Engineer: The target is a NIL domain-containing protein from Lactobacillales: ALVHNLKDNEVFARLSYVGYTTDEPLIAGLFRDFNVTANILYGNIEILQETPVGSLLVILSGESAQLKAALGTLRDHHVTVELIKGGQSL

The starting antibody Fv, numbered sequentially along each chain, is: VH: EVQLQQSGAELVKPGASVKLSCTASGFSITSYAIHWVKQRPEQGLEWIGRIDLRNGEIKYDPKFQGKATITADTSSNSAYLQLSSLTSEDTAVYYCSRQWGKNPLDYWGQGTLVTVSA VL: DIQMTQSPSSLSASLGGKVTITCKASQDVDIRLAWYQHKPGKGPRLLIHYEAALRPGIPSRFSGSGSGRDYSFSISNLEPEDIATYYCLQADSGPTFGGGTKLEIK

Backbone model:
């Protein structure tokens, strides 16, 4: 992976979610609502007892205030955000 | 294009009821909460309540319990605010707005003026 | 039950100048603070959400700052179109508006 070369405006994160927590695509909404782009490096979705469980490894790119807002909206929509690299002040 | 279109101005007598509508286009209300907000002349914005269309839950500010009734009709993609037992204190512009999850209210209708006059 | 104390209630400023409006929350609102512009005859317009993030399409002369309970909103390089009433909103626990700030130019 190319995560060792993060730019100042990038954050590498794991996004984890359980179930059907939203009717709209969260990742697509990050650009529409926050000017934050997401590069999905890896994704896995499993069904556990009829409940979807998903995990995405992403690089999020945007201005600092926009990244903070994007992470906030993800958490508000029941996505667990684990910051792997970058984004220490977020 | 996301829009909320509100019904036209109302001139009503004290004691009557009025029902205001808010019709969405460019999105389905079933994925959102629809809020209602009051603004009296020369005063600030005052939250009335909301209906969360994802689960049907309705909440009101205590000041509007018994005054306001919020409903929705998903087949017409519309939300409604009914105000009962109107008094001069109900003269105001009423706005609808949408909320995705816990995000701030991002789109608002143009407002409906309700004037309560004898 | 979060109260938002917005100040000042009115402002007068010159074209090209800068103004700052503050909001103080009675409790920590955990980044869920937004700023709206409201002009007569129109619905409020969301300018800034999540403390400091500008909505796409909003000019960069609008800015927000602060955290926790104490927030500021500024407009630089004032233009005639900025004449409006401005509101903060917390969305953490049932939306609560600040009292508003009426901005006049001159």
């Amino acid at each position: 992976a190319l995560v060792h070369n993060l730019k100042d405006n990038e954050v590498f994160a794991r996004l984890s979610y359980v179930g059907y927590t939203t009717d709209e695509p969260l990742i697509a909404g990050l650009f529409r609502d926050f000017n934050v782009t997401a590069n999905i490096l890896y994704g896995n979705i499993e069904i556990l007892q009829e409940t979807p469980v998903g995990s995405l490894l992403v690089i999020l790119s945007g201005e600092s205030a926009q990244l903070k807002a994007a992470l906030g909206t993800l958490r508000d929509h029941h996505v667990t955000v684990e910051l792997i690299k970058g984004g220490q002040s977020l | 294009e996301v829009q909320l279109q509100q019904s036209g101005a109302e001139l009503v007598k004290p004691g009557a009821s009025v029902k205001l509508s808010c019709t969405a286009s460019g999105f389905s209300i079933t994925s959102y909460a629809i809020h209602w907000v009051k603004q009296r002349p020369e005063q600030g914005l005052e939250w009335i309540g909301r209906i969360d269309l994802r689960n049907g839950e309705i909440k009101y500010d205590p000041k509007f319990q018994g005054k306001a009734t919020i409903t929705a009709d998903t087949s017409s993609n519309s939300a409604y605010l009914q105000l009962s037992s109107l008094t001069s204190e109900d003269t105001a512009v009423y706005y609808c707005s949408r909320q995705w999850g816990k995000n701030p209210l991002d789109y608002w209708g143009q407002g409906t003026l309700v004037t309560v006059s004898a | 039950d979060i109260q938002m104390t917005q100040s000042p209630s009115s402002l007068s400023a010159s074209l090209g100048g800068k103004v700052t409006i503050t909001c103080k929350a009675s409790q920590d609102v955990d980044i869920r603070l937004a700023w709206y512009q409201h002009k007569p005859g129109k619905g409020p317009r969301l300018l800034i959400h999540y403390e400091a993030a500008l909505r796409p399409g909003i000019p960069s002369r609008f800015s927000g700052s602060g955290s926790g309970r104490d927030y500021s909103f500024s407009i630089s390089n004032l233009e005639p179109e900025d004449i409006a009433t401005y509101y903060c909103l917390q969305a953490d626990s049932g939306p609560t508006f600040g009292g508003g700030t009426k901005l006049e130019i001159k």

Analyst: All structures here are computer models, so every binding outcome is a prediction rather than a measurement.

Engineer: What happens with VL R32S in CDR-L1 and VL L54Q in CDR-L2?

Analyst: Computed binding goes down sharply, and the Fv cannot be placed reliably. VL R32 forms a salt bridge with target D76, which a short, neutral serine cannot replace. VL L54 hydrogen-bonds to target Q66 through its backbone, so the lost charge is the likelier cause.

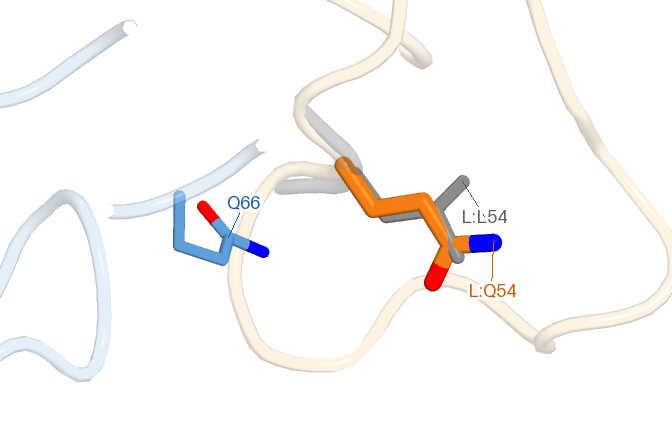
VL L54Q laid onto the earlier pose near target Q66, with the old side chain gray, the new one orange and target residues blue. These views use one predicted model apiece and draw its polar contacts as dashes; the description keeps to bonds found in a majority of the models.

Engineer: How about VH W100Y in CDR-H3 with VL G94P in CDR-L3?

Analyst: Predicted affinity is higher, and this becomes the template. The tyrosine keeps tryptophan's contacts with target L26 and H77, adds D23 and P25, and hydrogen-bonds to D23. The VH K102 backbone also gains a bond to target H77. VL 94 has no lasting contact either way, though proline may help by stiffening its loop.

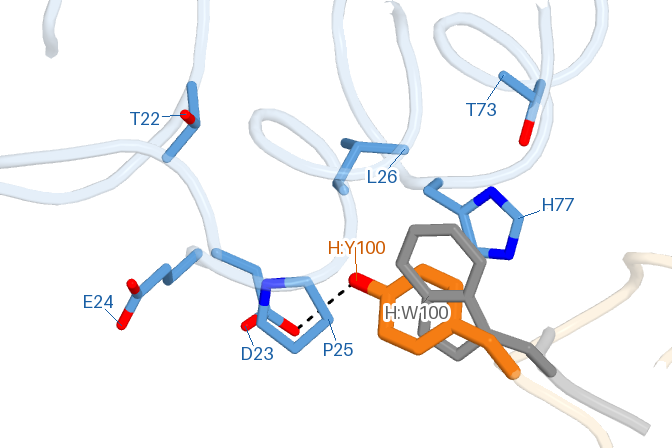
VH W100Y among target D23, P25, L26 and H77.

Engineer: The next step pairs framework VL H49K with VL A52I in CDR-L2.

Analyst: It scores far below the template, with no dependable binding arrangement. VL H49 rests against target F34 and hydrogen-bonds to the D33 backbone, while VL A52 only grazes target A65. Lysine may bury a charge beside the phenyl ring, or isoleucine may crowd the helix.

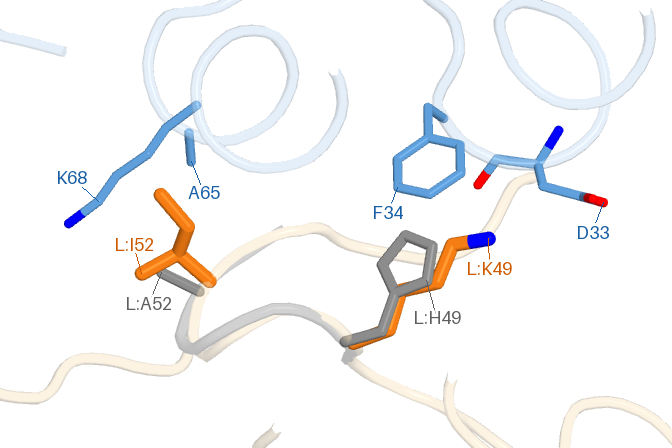
VL H49K and A52I laid onto the earlier pose near target D33, F34 and A65.

Engineer: And VH Y32R in CDR-H1 with VL R32Y?

Analyst: The modelled interface deteriorates badly. VH 32 goes from brushing target P25 and R32 to salt bridges with D23 and E24, while VL 32 trades its salt bridge to target D76 for a hydrogen bond and packing. However, CDR-H3 loses its contact with target L26 and its bonds to H77 and T73, which may outweigh the gains.

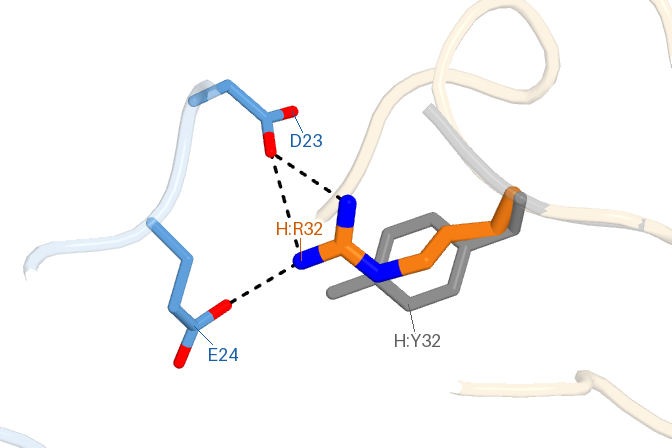
VH Y32R near target D23 and E24, with the old binder laid onto the new pose.

Engineer: What if VL R32Y comes with VL P56L in CDR-L2?

Analyst: Predicted affinity is much lower, and the pose becomes uncertain. Tyrosine gives up the salt bridge to target D76, and leucine replaces a rigid proline lying against target D33. Either could be responsible.

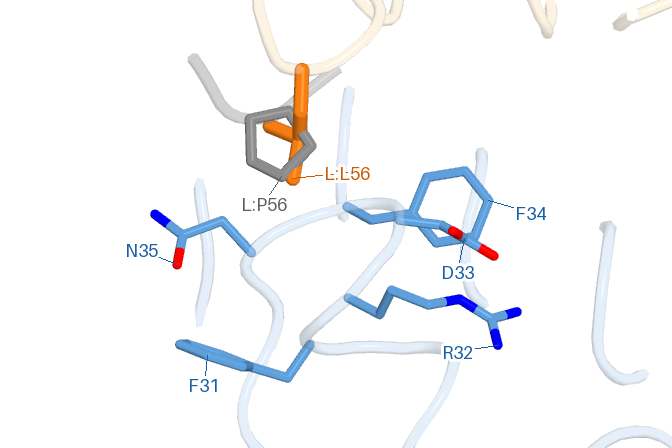
VL P56L near target D33, F34 and N35.

Engineer: What about VH Y32R with VL H49L?

Analyst: Computed binding goes down steeply, again without a trustworthy pose. VH Y32 has little contact to lose, whereas leucine cannot make the histidine's hydrogen bond to target D33. That loss may contribute.

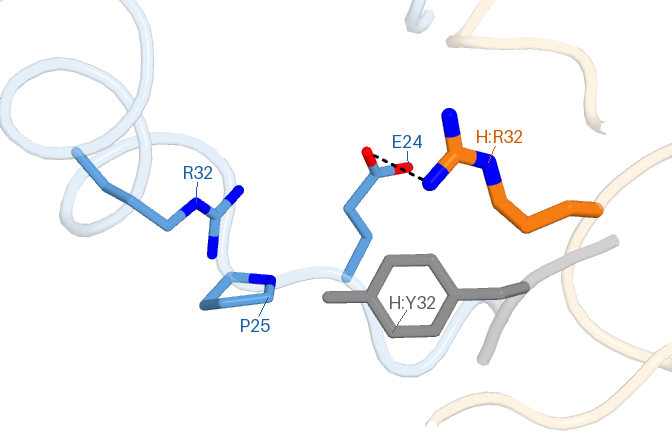
VH Y32R near target E24, P25 and R32.

Engineer: Suppose VL R32Y and VL H49L go together.

Analyst: The pair scores well below the template and finds no convincing placement. It removes both the salt bridge to target D76 and the histidine's bond to D33, apparently without compensation.

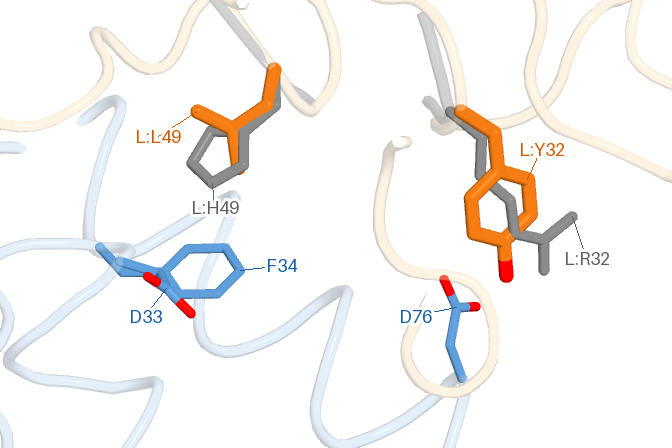
VL H49L and R32Y laid onto the earlier pose near target D33, F34 and D76.

Engineer: Now take VL R32Y and H49L, plus VH P104F in CDR-H3.

Analyst: The modelled interface improves, and all three mutations enter the template. The pose shifts: VL Y32 lies against target R75 and D76, hydrogen-bonding to both, and VL L49 makes a nonpolar contact with target F34. VH Y100 leaves target L26 and H77 for D33 and F34, bonding to D33.

Only VH P104F separates this from the previous step, so it makes the difference in this combination. It has no stable target contact itself, so I infer that replacing proline reshapes CDR-H3 or its fit against VL.

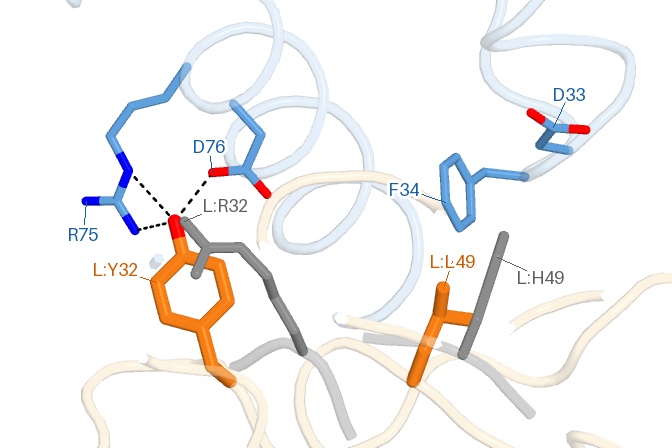
VL R32Y and H49L with target D33, F34, R75 and D76.

Engineer: What do VL Y50H and A53F do in CDR-L2?

Analyst: Predicted affinity is far lower, with no reliable pose. VL Y50 covers target F34, A69, G72 and T73 and hydrogen-bonds to T73 and D76. A smaller, more polar histidine probably fills that space poorly. VL A53 already touches target F34, so phenylalanine may not fit there.

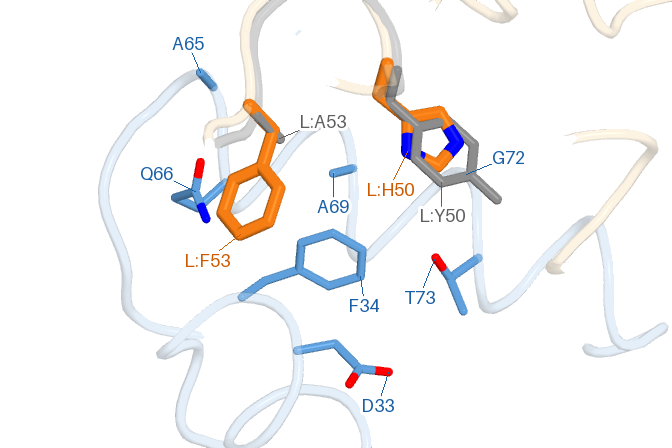
VL Y50H and A53F laid onto the earlier pose near target F34, A69, G72 and T73.

Engineer: And VL Y50H with VH Y100T?

Analyst: Computed binding goes down heavily, leaving the placement unresolved. Both tyrosines contact target F34 and T73, and threonine is probably too short to preserve the VH Y100 bond to target D33. Shrinking both likely uncovers much of this patch.

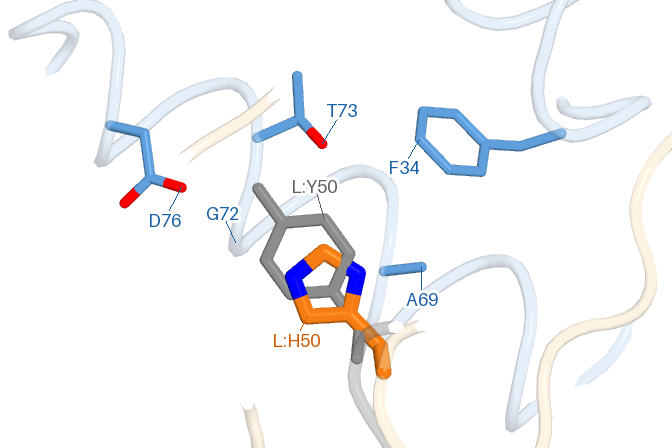
VL Y50H near target F34, A69, G72, T73 and D76.

Engineer: Next come VH K102L in CDR-H3, and VL D30Q and I31W in CDR-L1.

Analyst: This scores far below the template. Neutral glutamine loses the VL D30 salt bridge to target R75. VH 102 swaps its backbone hydrogen bond to target D76 for simple packing, and tryptophan touches target K68 just as isoleucine does. The lost polar links are plausible causes.

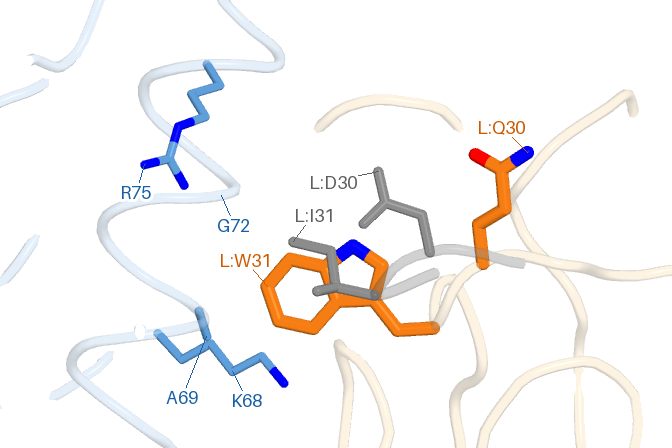
VL I31W and D30Q near target K68 and R75.

Engineer: How do VL A52Y and L54F fare in CDR-L2?

Analyst: The modelled interface deteriorates greatly. VL 52 still only skims target A65 and Q66, now also K68, and VL 54 keeps its backbone bond to Q66. The larger rings gain little, but the contacts do not explain the drop.

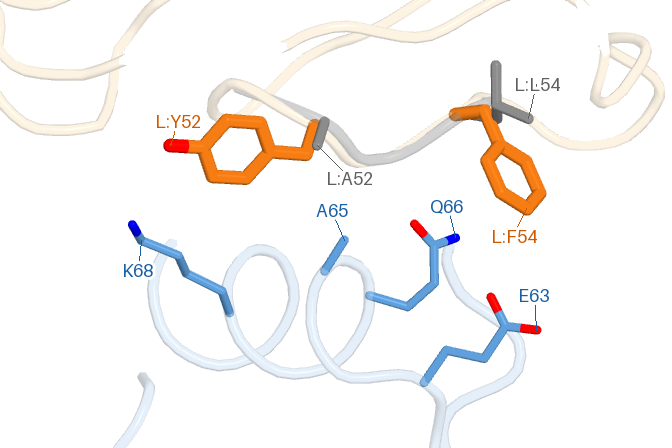
VL L54F and A52Y near target A65, Q66 and K68.

Engineer: What about VL I31R with VL Y50D?

Analyst: Predicted affinity is much lower, and no pose is credible. Arginine replaces an isoleucine touching the positive target K68. Aspartate removes the ring from target F34, A69 and G72 and brings negative charge near D76. Both mutations risk repulsion.

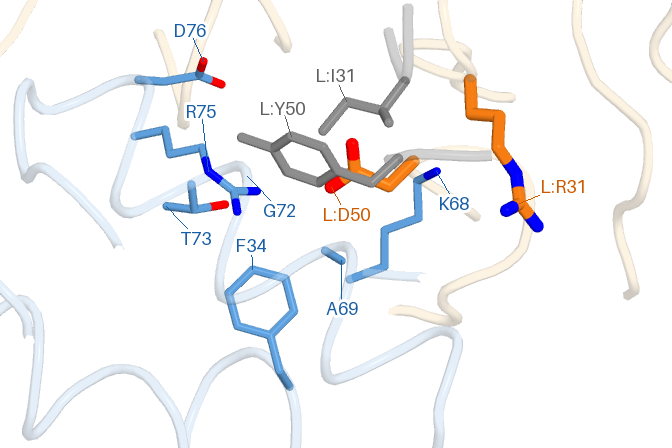
VL Y50D and I31R near target F34, K68, A69, G72 and D76.

Engineer: And VH Y100G with VL Y50K?

Analyst: Computed binding goes down drastically, with no settled pose. Glycine removes the side chain that meets target D33 and F34. Lysine might pair with target D76, but presumably cannot replace a flat ring over A69 and G72.

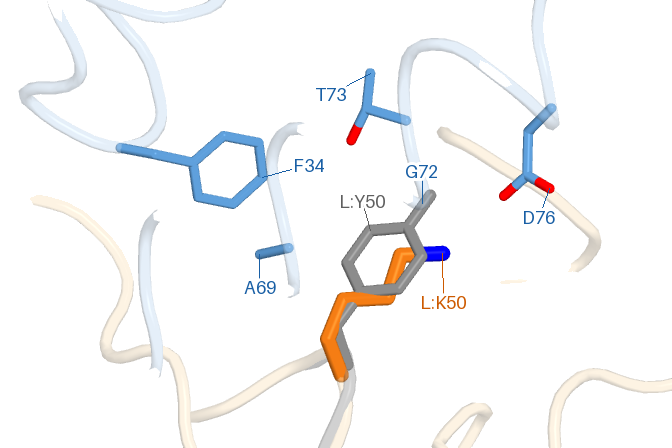
VL Y50K laid onto the earlier pose near target F34, A69, G72 and D76.

Engineer: What happens with VH Y100R and VL L54G?

Analyst: The design scores well below the template. Arginine forms a salt bridge with target D33 but loses tyrosine's contacts with F34 and T73, suggesting that charge cannot substitute for the ring. Glycine keeps the backbone bond to target Q66, though it may loosen CDR-L2.

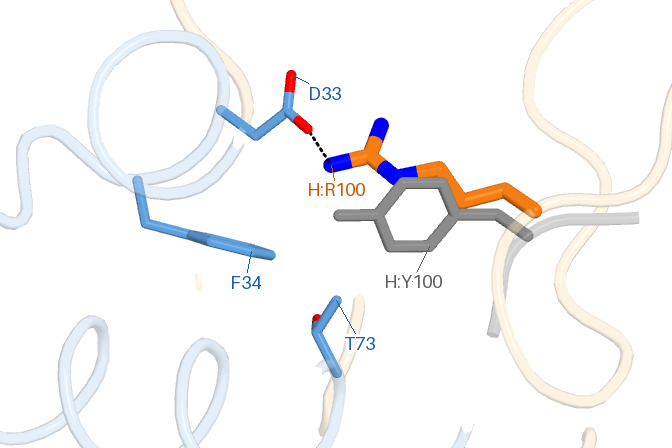
VH Y100R near target D33, F34 and T73.

Engineer: How about VH Y32R with VL P56L?

Analyst: Predicted affinity is higher, and both join the template. VH 32, previously without lasting contact, now forms a salt bridge with target E24, despite the like charge of target R32 nearby. Leucine extends the reach of VL 56 from target D33 to F34 and N35, and VL A53 gains contact with target Q66. Both mutations appeared earlier in designs that scored far lower, so their value probably depends on their partners or the shifted pose.

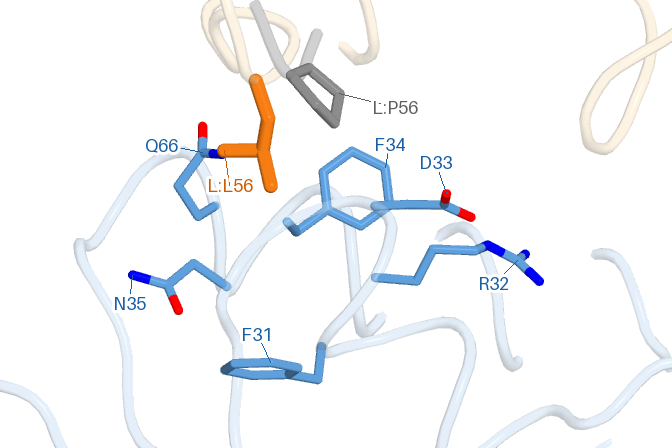
VL P56L near target D33, F34 and N35.

Engineer: And VL Y50F with VL L56I?

Analyst: Computed binding is about unchanged, so the template stays. Phenylalanine keeps the contacts with target F34, A69 and G72 but loses the hydrogen bonds to T73 and D76. Isoleucine keeps target D33 and F34 but not N35, and VL I31 gains contact with target K68. The ring at VL 50 seems to matter more than its hydroxyl.

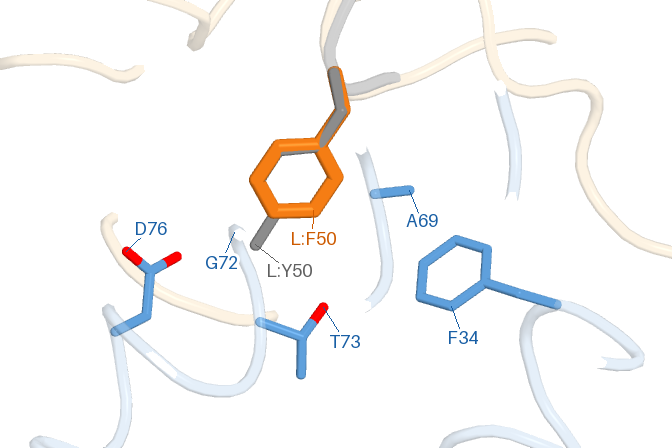
VL Y50F near target F34, A69, G72, T73 and D76.

Engineer: Which design is best overall?

Analyst: The one carrying VH Y32R, W100Y and P104F with VL R32Y, H49L, P56L and G94P. Its predicted affinity is far higher than at the start, and its interface is modelled with confidence: VH: EVQLQQSGAELVKPGASVKLSCTASGFSITSRAIHWVKQRPEQGLEWIGRIDLRNGEIKYDPKFQGKATITADTSSNSAYLQLSSLTSEDTAVYYCSRQYGKNFLDYWGQGTLVTVSA VL: DIQMTQSPSSLSASLGGKVTITCKASQDVDIYLAWYQHKPGKGPRLLILYEAALRLGIPSRFSGSGSGRDYSFSISNLEPEDIATYYCLQADSPPTFGGGTKLEIK

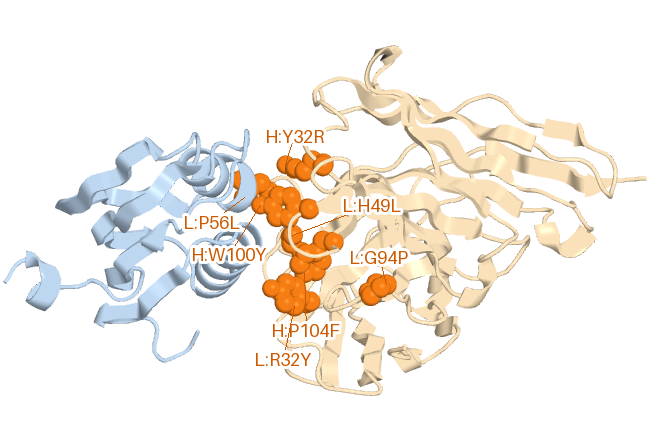
The final complex, with the target pale blue, the binder pale orange and side chains that differ from the start as orange spheres.

Engineer: So what does this target want from a binder?

Analyst: The predictions favor nonpolar cover around target F34: tyrosine or phenylalanine at VL 50, tyrosine at VH 100, leucine at VL 49, alanine at VL 53, and leucine or isoleucine at VL 56. Around that core they favor complementary charges, pairing VH R32 with target E24, VL D30 with target R75, and VL E51 with target K68. The backbones of VH K102 and VL L54 bond to target D76 and Q66, respectively. VL Y32 serves target R75 and D76, but is favored, like VL L49, only in designs carrying VH F104.

They disfavor small or charged replacements for the central rings, extra bulk at VL 52 to 54, and losing the acid at VL 30. Those mutations all came in combinations, so the individual warnings remain inferences.